Target, L-dopachrome isomerase from Polyporales: MPSLELITNVKLDDPKAFVVEFSGFSAELLKKPLQYICVSYTYNENLAWNATFDPAFLLHITSLDNLNPETNIVYSEKIFEFVEAKLQIPGHRGYISFSDPGRENLGHAKTTFASILASLK

Starting minibinder: NKTEELIRAFLAAEDLDEMREVFVRLSVAAAKEKGGLSLEELKALYRRVLALSGGDEDETDAFMI

Every structure and binding outcome described here comes from prediction, and none has been measured.

## Design 1: position 20

With methionine in place of Arg20, the binder scores about level with the starting sequence, which remains the parent sequence. Both side chains lie against target Lys31 from binder helix 2, suggesting that this contact does not require arginine's charge.

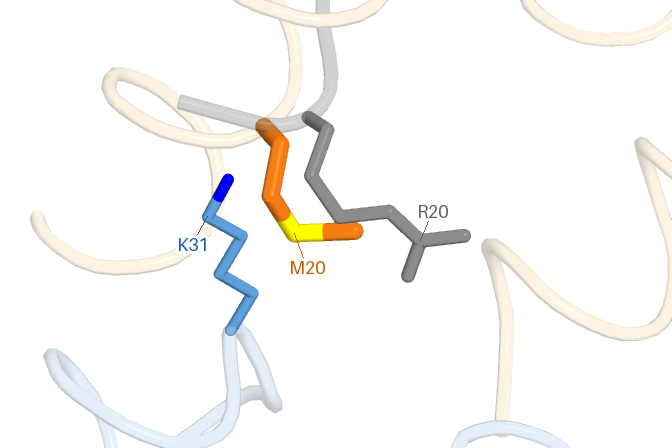
Methionine in place of Arg20 beside target Lys31, with the old side chain gray, the new one orange and the target blue. Only one of the repeated predictions is pictured each time, with dashes for its possible hydrogen bonds; the description keeps to bonds found in a majority of the models.

## Design 2: position 65

Valine in place of Ile65 leaves the ranking essentially unchanged and is not kept. This C-terminal residue retains its backbone hydrogen bonds to target Met1 and Lys32. The shorter side chain still meets target Leu64 and Leu117 but trades Arg103 and Phe113 for Asp65. Binder Asp58 gains a salt bridge and a backbone hydrogen bond to target Arg103, which may offset the lost packing.

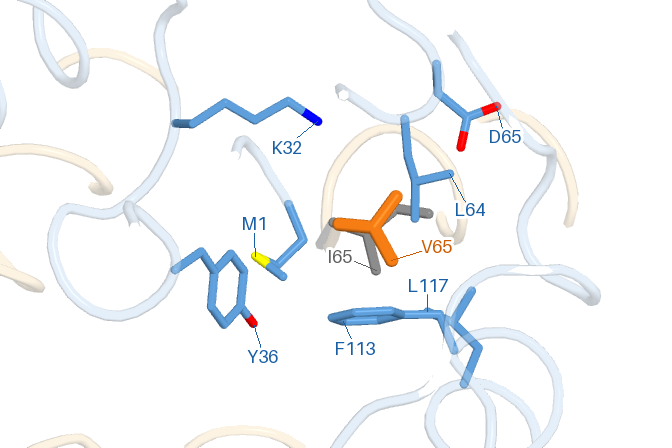
Valine in place of Ile65, with target Met1, Lys32, Leu64, Asp65, Phe113 and Leu117.

## Design 3: position 65

Asparagine in place of Ile65 also ranks alongside the parent sequence, so isoleucine stays. The terminal residue loses its backbone bond to target Met1 and its packing with Arg103 and Phe113, while its amide hydrogen-bonds to target Asp65. Binder Glu57 and Asp58 add contacts with target Lys121 and Arg103, respectively. This partly nonpolar, partly charged site appears to accept either kind of side chain.

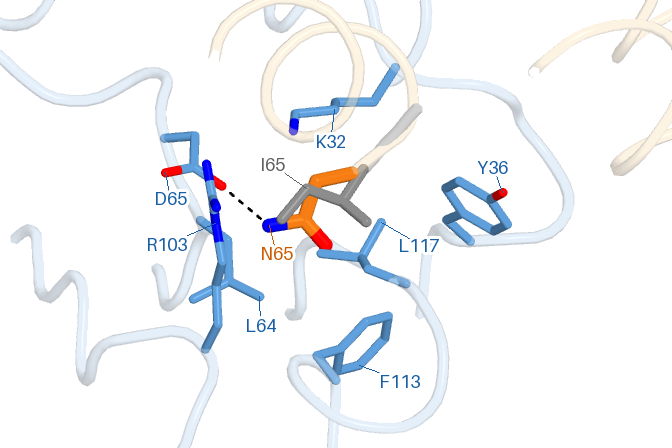
Asparagine in place of Ile65, near target Lys32, Leu64, Asp65, Arg103, Phe113 and Leu117.

## Design 4: position 62

With glutamine in place of Ala62, the design is predicted to bind about as well as the parent sequence. In helix 4, alanine only grazes target Asp65 and Arg103, whereas glutamine rests against Asp65 and hydrogen-bonds to its backbone. The added contacts bring no evident advantage, and the mutation is dropped.

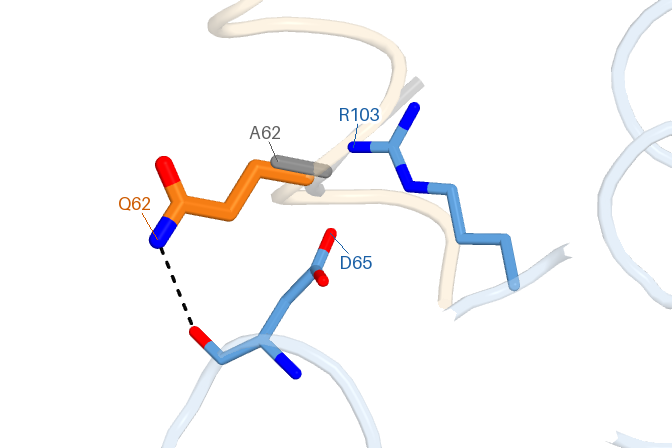
Glutamine in place of Ala62, with target Asp65 and Arg103.

## Design 5: positions 20 and 42

Proline in place of Arg20 and tyrosine in place of Leu42 together score on a par with the parent sequence, and neither is retained. Proline maintains the contact with target Lys31. In helix 3, tyrosine lies against target Tyr36, which leucine only approaches. Proline can strain a helix, so the mutations may offset each other, or both may be neutral.

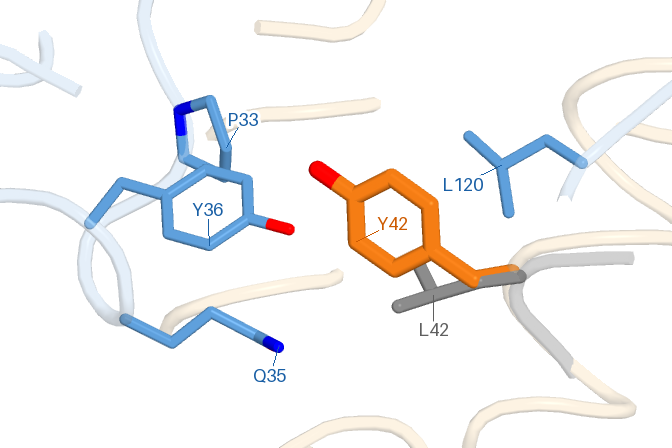
Tyrosine in place of Leu42, with target Pro33, Gln35, Tyr36 and Leu120.

## Design 6: positions 31 and 39

Lysine in place of Ala31, combined with methionine in place of Leu39, ranks worse and is discarded. In the parent sequence, Ala31 in helix 2 sits just within reach of target Leu34, and Leu39 in helix 3 skims target Leu120. The variant cannot be placed reliably on the target, so its contacts are unknown. A charge beside nonpolar Leu34 could be unfavorable, but either mutation may be responsible.

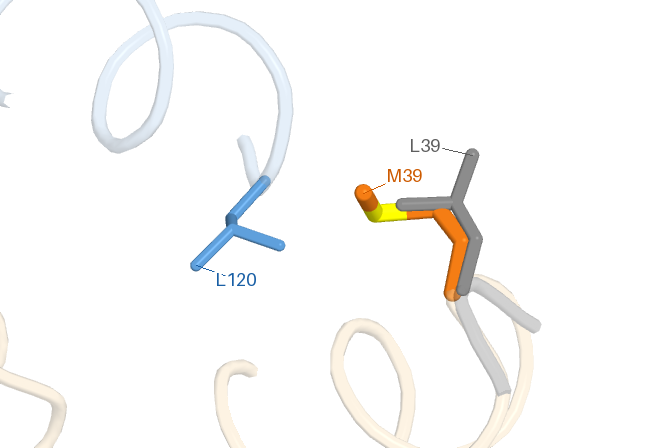
Methionine in place of Leu39, near target Leu120.

## Design 7: position 23

With tyrosine in place of Phe23, the design is predicted to bind better and becomes the parent sequence. Either ring, projecting from helix 2, rests on target Pro33, a common pairing of an aromatic residue with proline. Elsewhere, binder Glu57 gains packing with target Lys121 and binder Asp58 gains a backbone hydrogen bond to target Arg103, which loses its contact with binder Ile65. The new hydroxyl has no evident target partner, so the local contacts do not explain the gain.

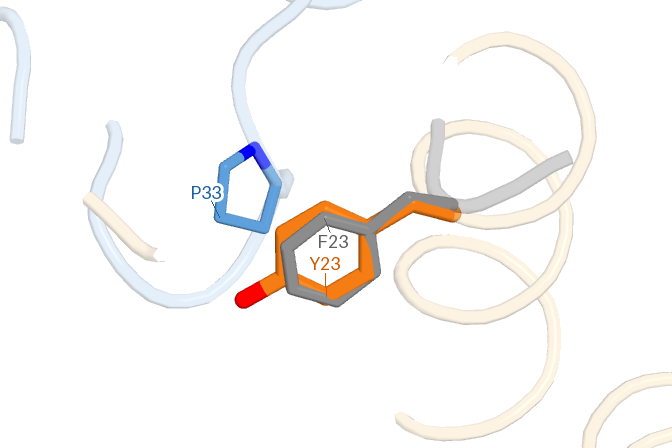
Tyrosine in place of Phe23, beside target Pro33.

## Design 8: positions 31 and 64

Phenylalanine in place of both Ala31 and Met64 scores below the parent sequence, and the pair is not carried forward. Phe31 finds no consistent partner. In helix 4, Phe64 only brushes target Tyr36 and Leu117, much as methionine does. Binder Tyr23 gains a hydrogen bond to target Tyr36, but binder Val24 leaves target Ala27 and Lys31, and binder Ser27 loses its bond to the backbone of target Leu34. The added bulk may displace helix 2, although the effects of the two rings cannot be separated.

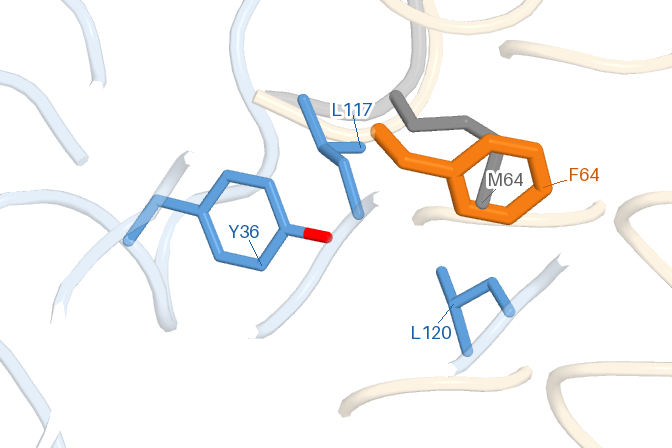
Phenylalanine in place of Met64, with target Tyr36, Leu117 and Leu120.

## Design 9: positions 20 and 27

Glutamine in place of Arg20 and methionine in place of Ser27 together rank far worse, leaving the parent sequence unchanged. Before the mutations, these helix 2 residues hydrogen-bond to the target backbone, Arg20 at Lys31 and Ser27 at Leu34, and the serine fits against target Pro33 and Leu34. The variant yields no dependable binding geometry. Since position 20 tolerates other residues, methionine, larger than serine and lacking its hydroxyl, is the likelier cause, though it is not tested alone.

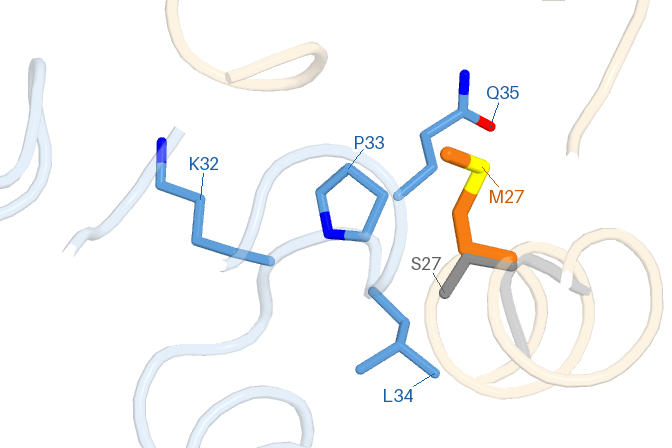
Methionine in place of Ser27, with the variant overlaid on the earlier design's pose near target Lys32, Pro33, Leu34 and Gln35.

## Design 10: position 27

With glutamine in place of Ser27 as its only mutation, the design is predicted to bind far worse and is rejected. Glutamine touches and hydrogen-bonds to target Gln35 but gives up serine's contacts with Pro33 and Leu34, including the backbone bond. Binder Val24 also separates from target Ala27 and Lys31, and binder Leu37 loses its backbone bond to target Gln35. A long side chain here, even a polar one, seems to prevent helix 2 from seating closely.

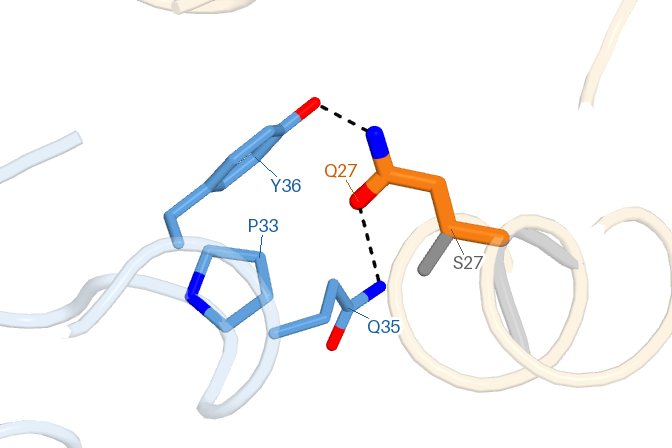
Glutamine in place of Ser27, with the old binder overlaid on the new pose near target Pro33, Gln35 and Tyr36.

## Design 11: position 31

Valine in place of Ala31 scores far above the parent sequence and is carried forward with Tyr23. Where alanine scarcely reaches target Leu34, valine sits against both Leu34 and Gln35. Its compact, branched side chain probably fills a gap beside helix 2, burying nonpolar surface without disturbing neighboring contacts.

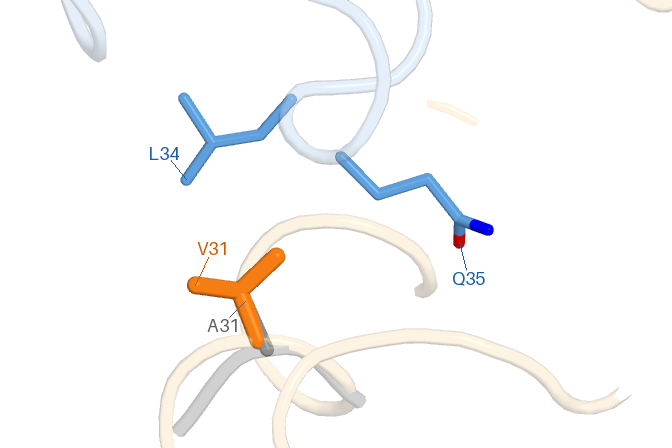
Valine in place of Ala31, with target Leu34 and Gln35.

## Design 12: position 31

Arginine in place of Val31 ranks far worse, so valine stays. Arginine still contacts target Leu34 but no longer Gln35. A long, charged side chain appears poorly matched to this site. The results with lysine and phenylalanine also fit a preference for a compact nonpolar residue, although each comes with a second mutation.

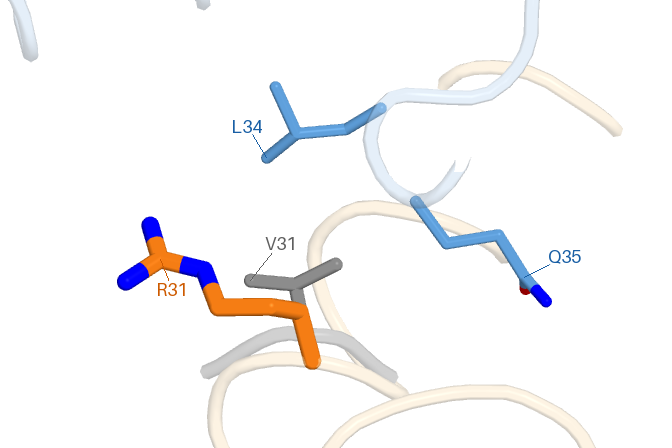
Arginine in place of Val31, with target Leu34 and Gln35.

## Design 13: position 37

Serine in place of Leu37 scores far below the parent sequence and is not kept. This residue, in the loop between helices 2 and 3, loses its backbone hydrogen bond to target Gln35. Binder Arg20 also parts from target Lys31, and binder Val28 from target Leu34. New contacts from binder Tyr23, Val24 and Met64 do not compensate. Serine has the same backbone groups, so the leucine side chain presumably acts indirectly, holding the loop and adjoining helices in position.

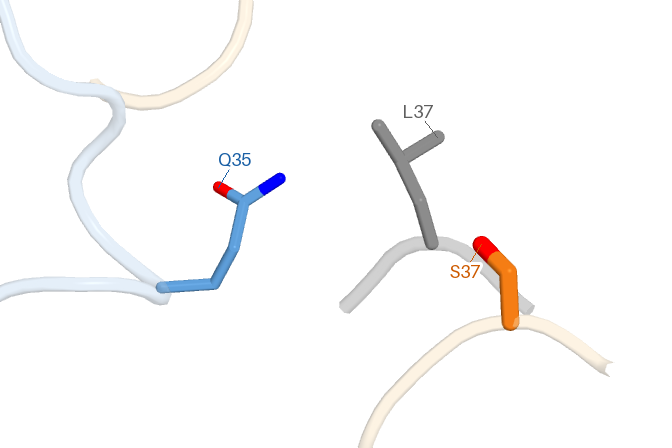
Serine in place of Leu37, near target Gln35.

## Design 14: position 61

Glutamate in place of Asp61 makes no appreciable difference to predicted binding, and aspartate is retained. From helix 4, both acids form a salt bridge with target Arg103 and touch Leu117. The longer glutamate also pairs with target Lys121, while binder Glu57 loses its packing against that lysine, so the exchange may be roughly even.

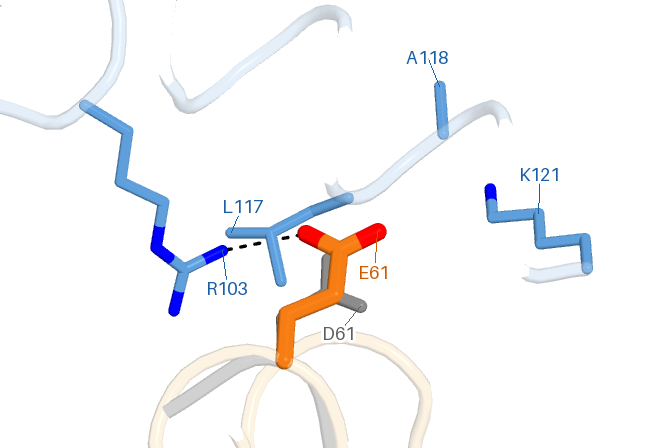
Glutamate in place of Asp61, with target Arg103, Leu117, Ala118 and Lys121.

## Design 15: positions 28 and 39

Isoleucine in place of Val28 and histidine in place of Leu39 together rank better, and both enter the parent sequence. Isoleucine maintains the helix 2 contact with target Leu34 using a slightly larger nonpolar group. In helix 3, where leucine only skims target Leu120, histidine lies against Ser119 and Leu120 and hydrogen-bonds to Ser119. Binder Leu42 also settles against target Leu120. Closer engagement of helix 3 is a plausible explanation, but neither mutation can be credited alone.

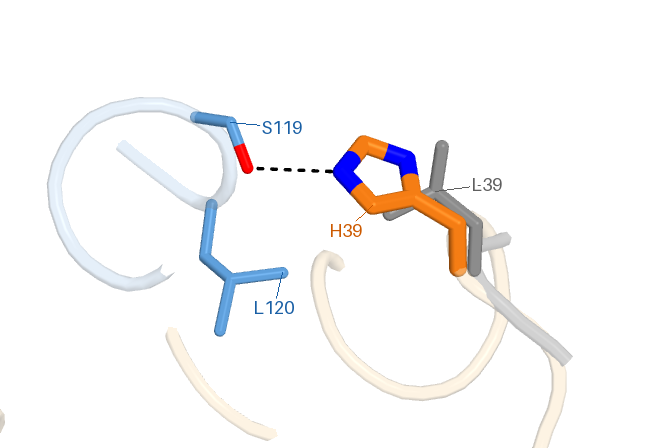
Histidine in place of Leu39, with target Ser119 and Leu120.

## Design 16: position 38

Threonine in place of Ser38 scores about the same as the parent sequence and is not adopted. Neither residue makes a lasting target contact from this loop position, which probably explains why an added methyl group matters little.

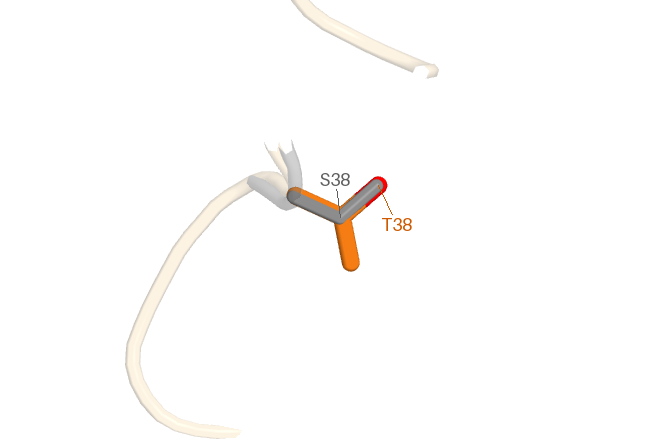
Threonine in place of Ser38, with no target residue near enough to be drawn.

## Final design and target preferences

The best design overall has this sequence: NKTEELIRAFLAAEDLDEMREVYVRLSIAAVKEKGGLSHEELKALYRRVLALSGGDEDETDAFMI

It carries Tyr23, Ile28, Val31 and His39 and ranks far better than the starting sequence. Its interface is predicted with confidence.

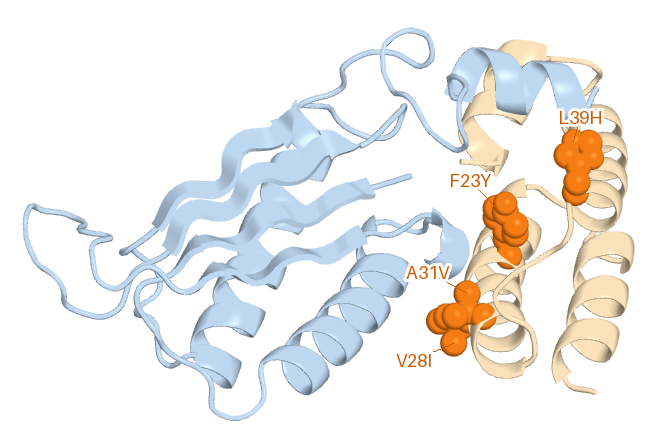
The whole final complex, with the target pale blue, the binder pale orange and side chains that differ from the start as orange spheres.

The predictions favor a binder whose helix 2 fits closely along target Lys31 to Gln35. They support a small hydrogen-bonding serine at binder position 27, facing the backbone of target Leu34, and a compact nonpolar valine at position 31, against target Leu34 and Gln35. Tyrosine is preferred to phenylalanine at position 23, over target Pro33. Branched nonpolar residues at binder positions 24 and 28 complete this face, and binder Leu37 appears to support the loop's backbone bond to target Gln35.

Near the target's C-terminus, the favored design gathers binder His39, Leu42, Lys43 and Tyr46 around target Leu120, with the histidine bonded to target Ser119, although its benefit is seen only together with Ile28. Acidic residues at binder positions 57, 58 and 61 complement target Arg103 and Lys121. Binder Ile65 adds nonpolar packing and backbone bonds to target Met1 and Lys32. Binder positions 20, 38, 42, 61, 62 and 65 accept the substitutions tried without clear gain. The predictions argue against long side chains at position 27, arginine and probably other charged or bulky residues at position 31, and a small polar residue such as serine in place of Leu37.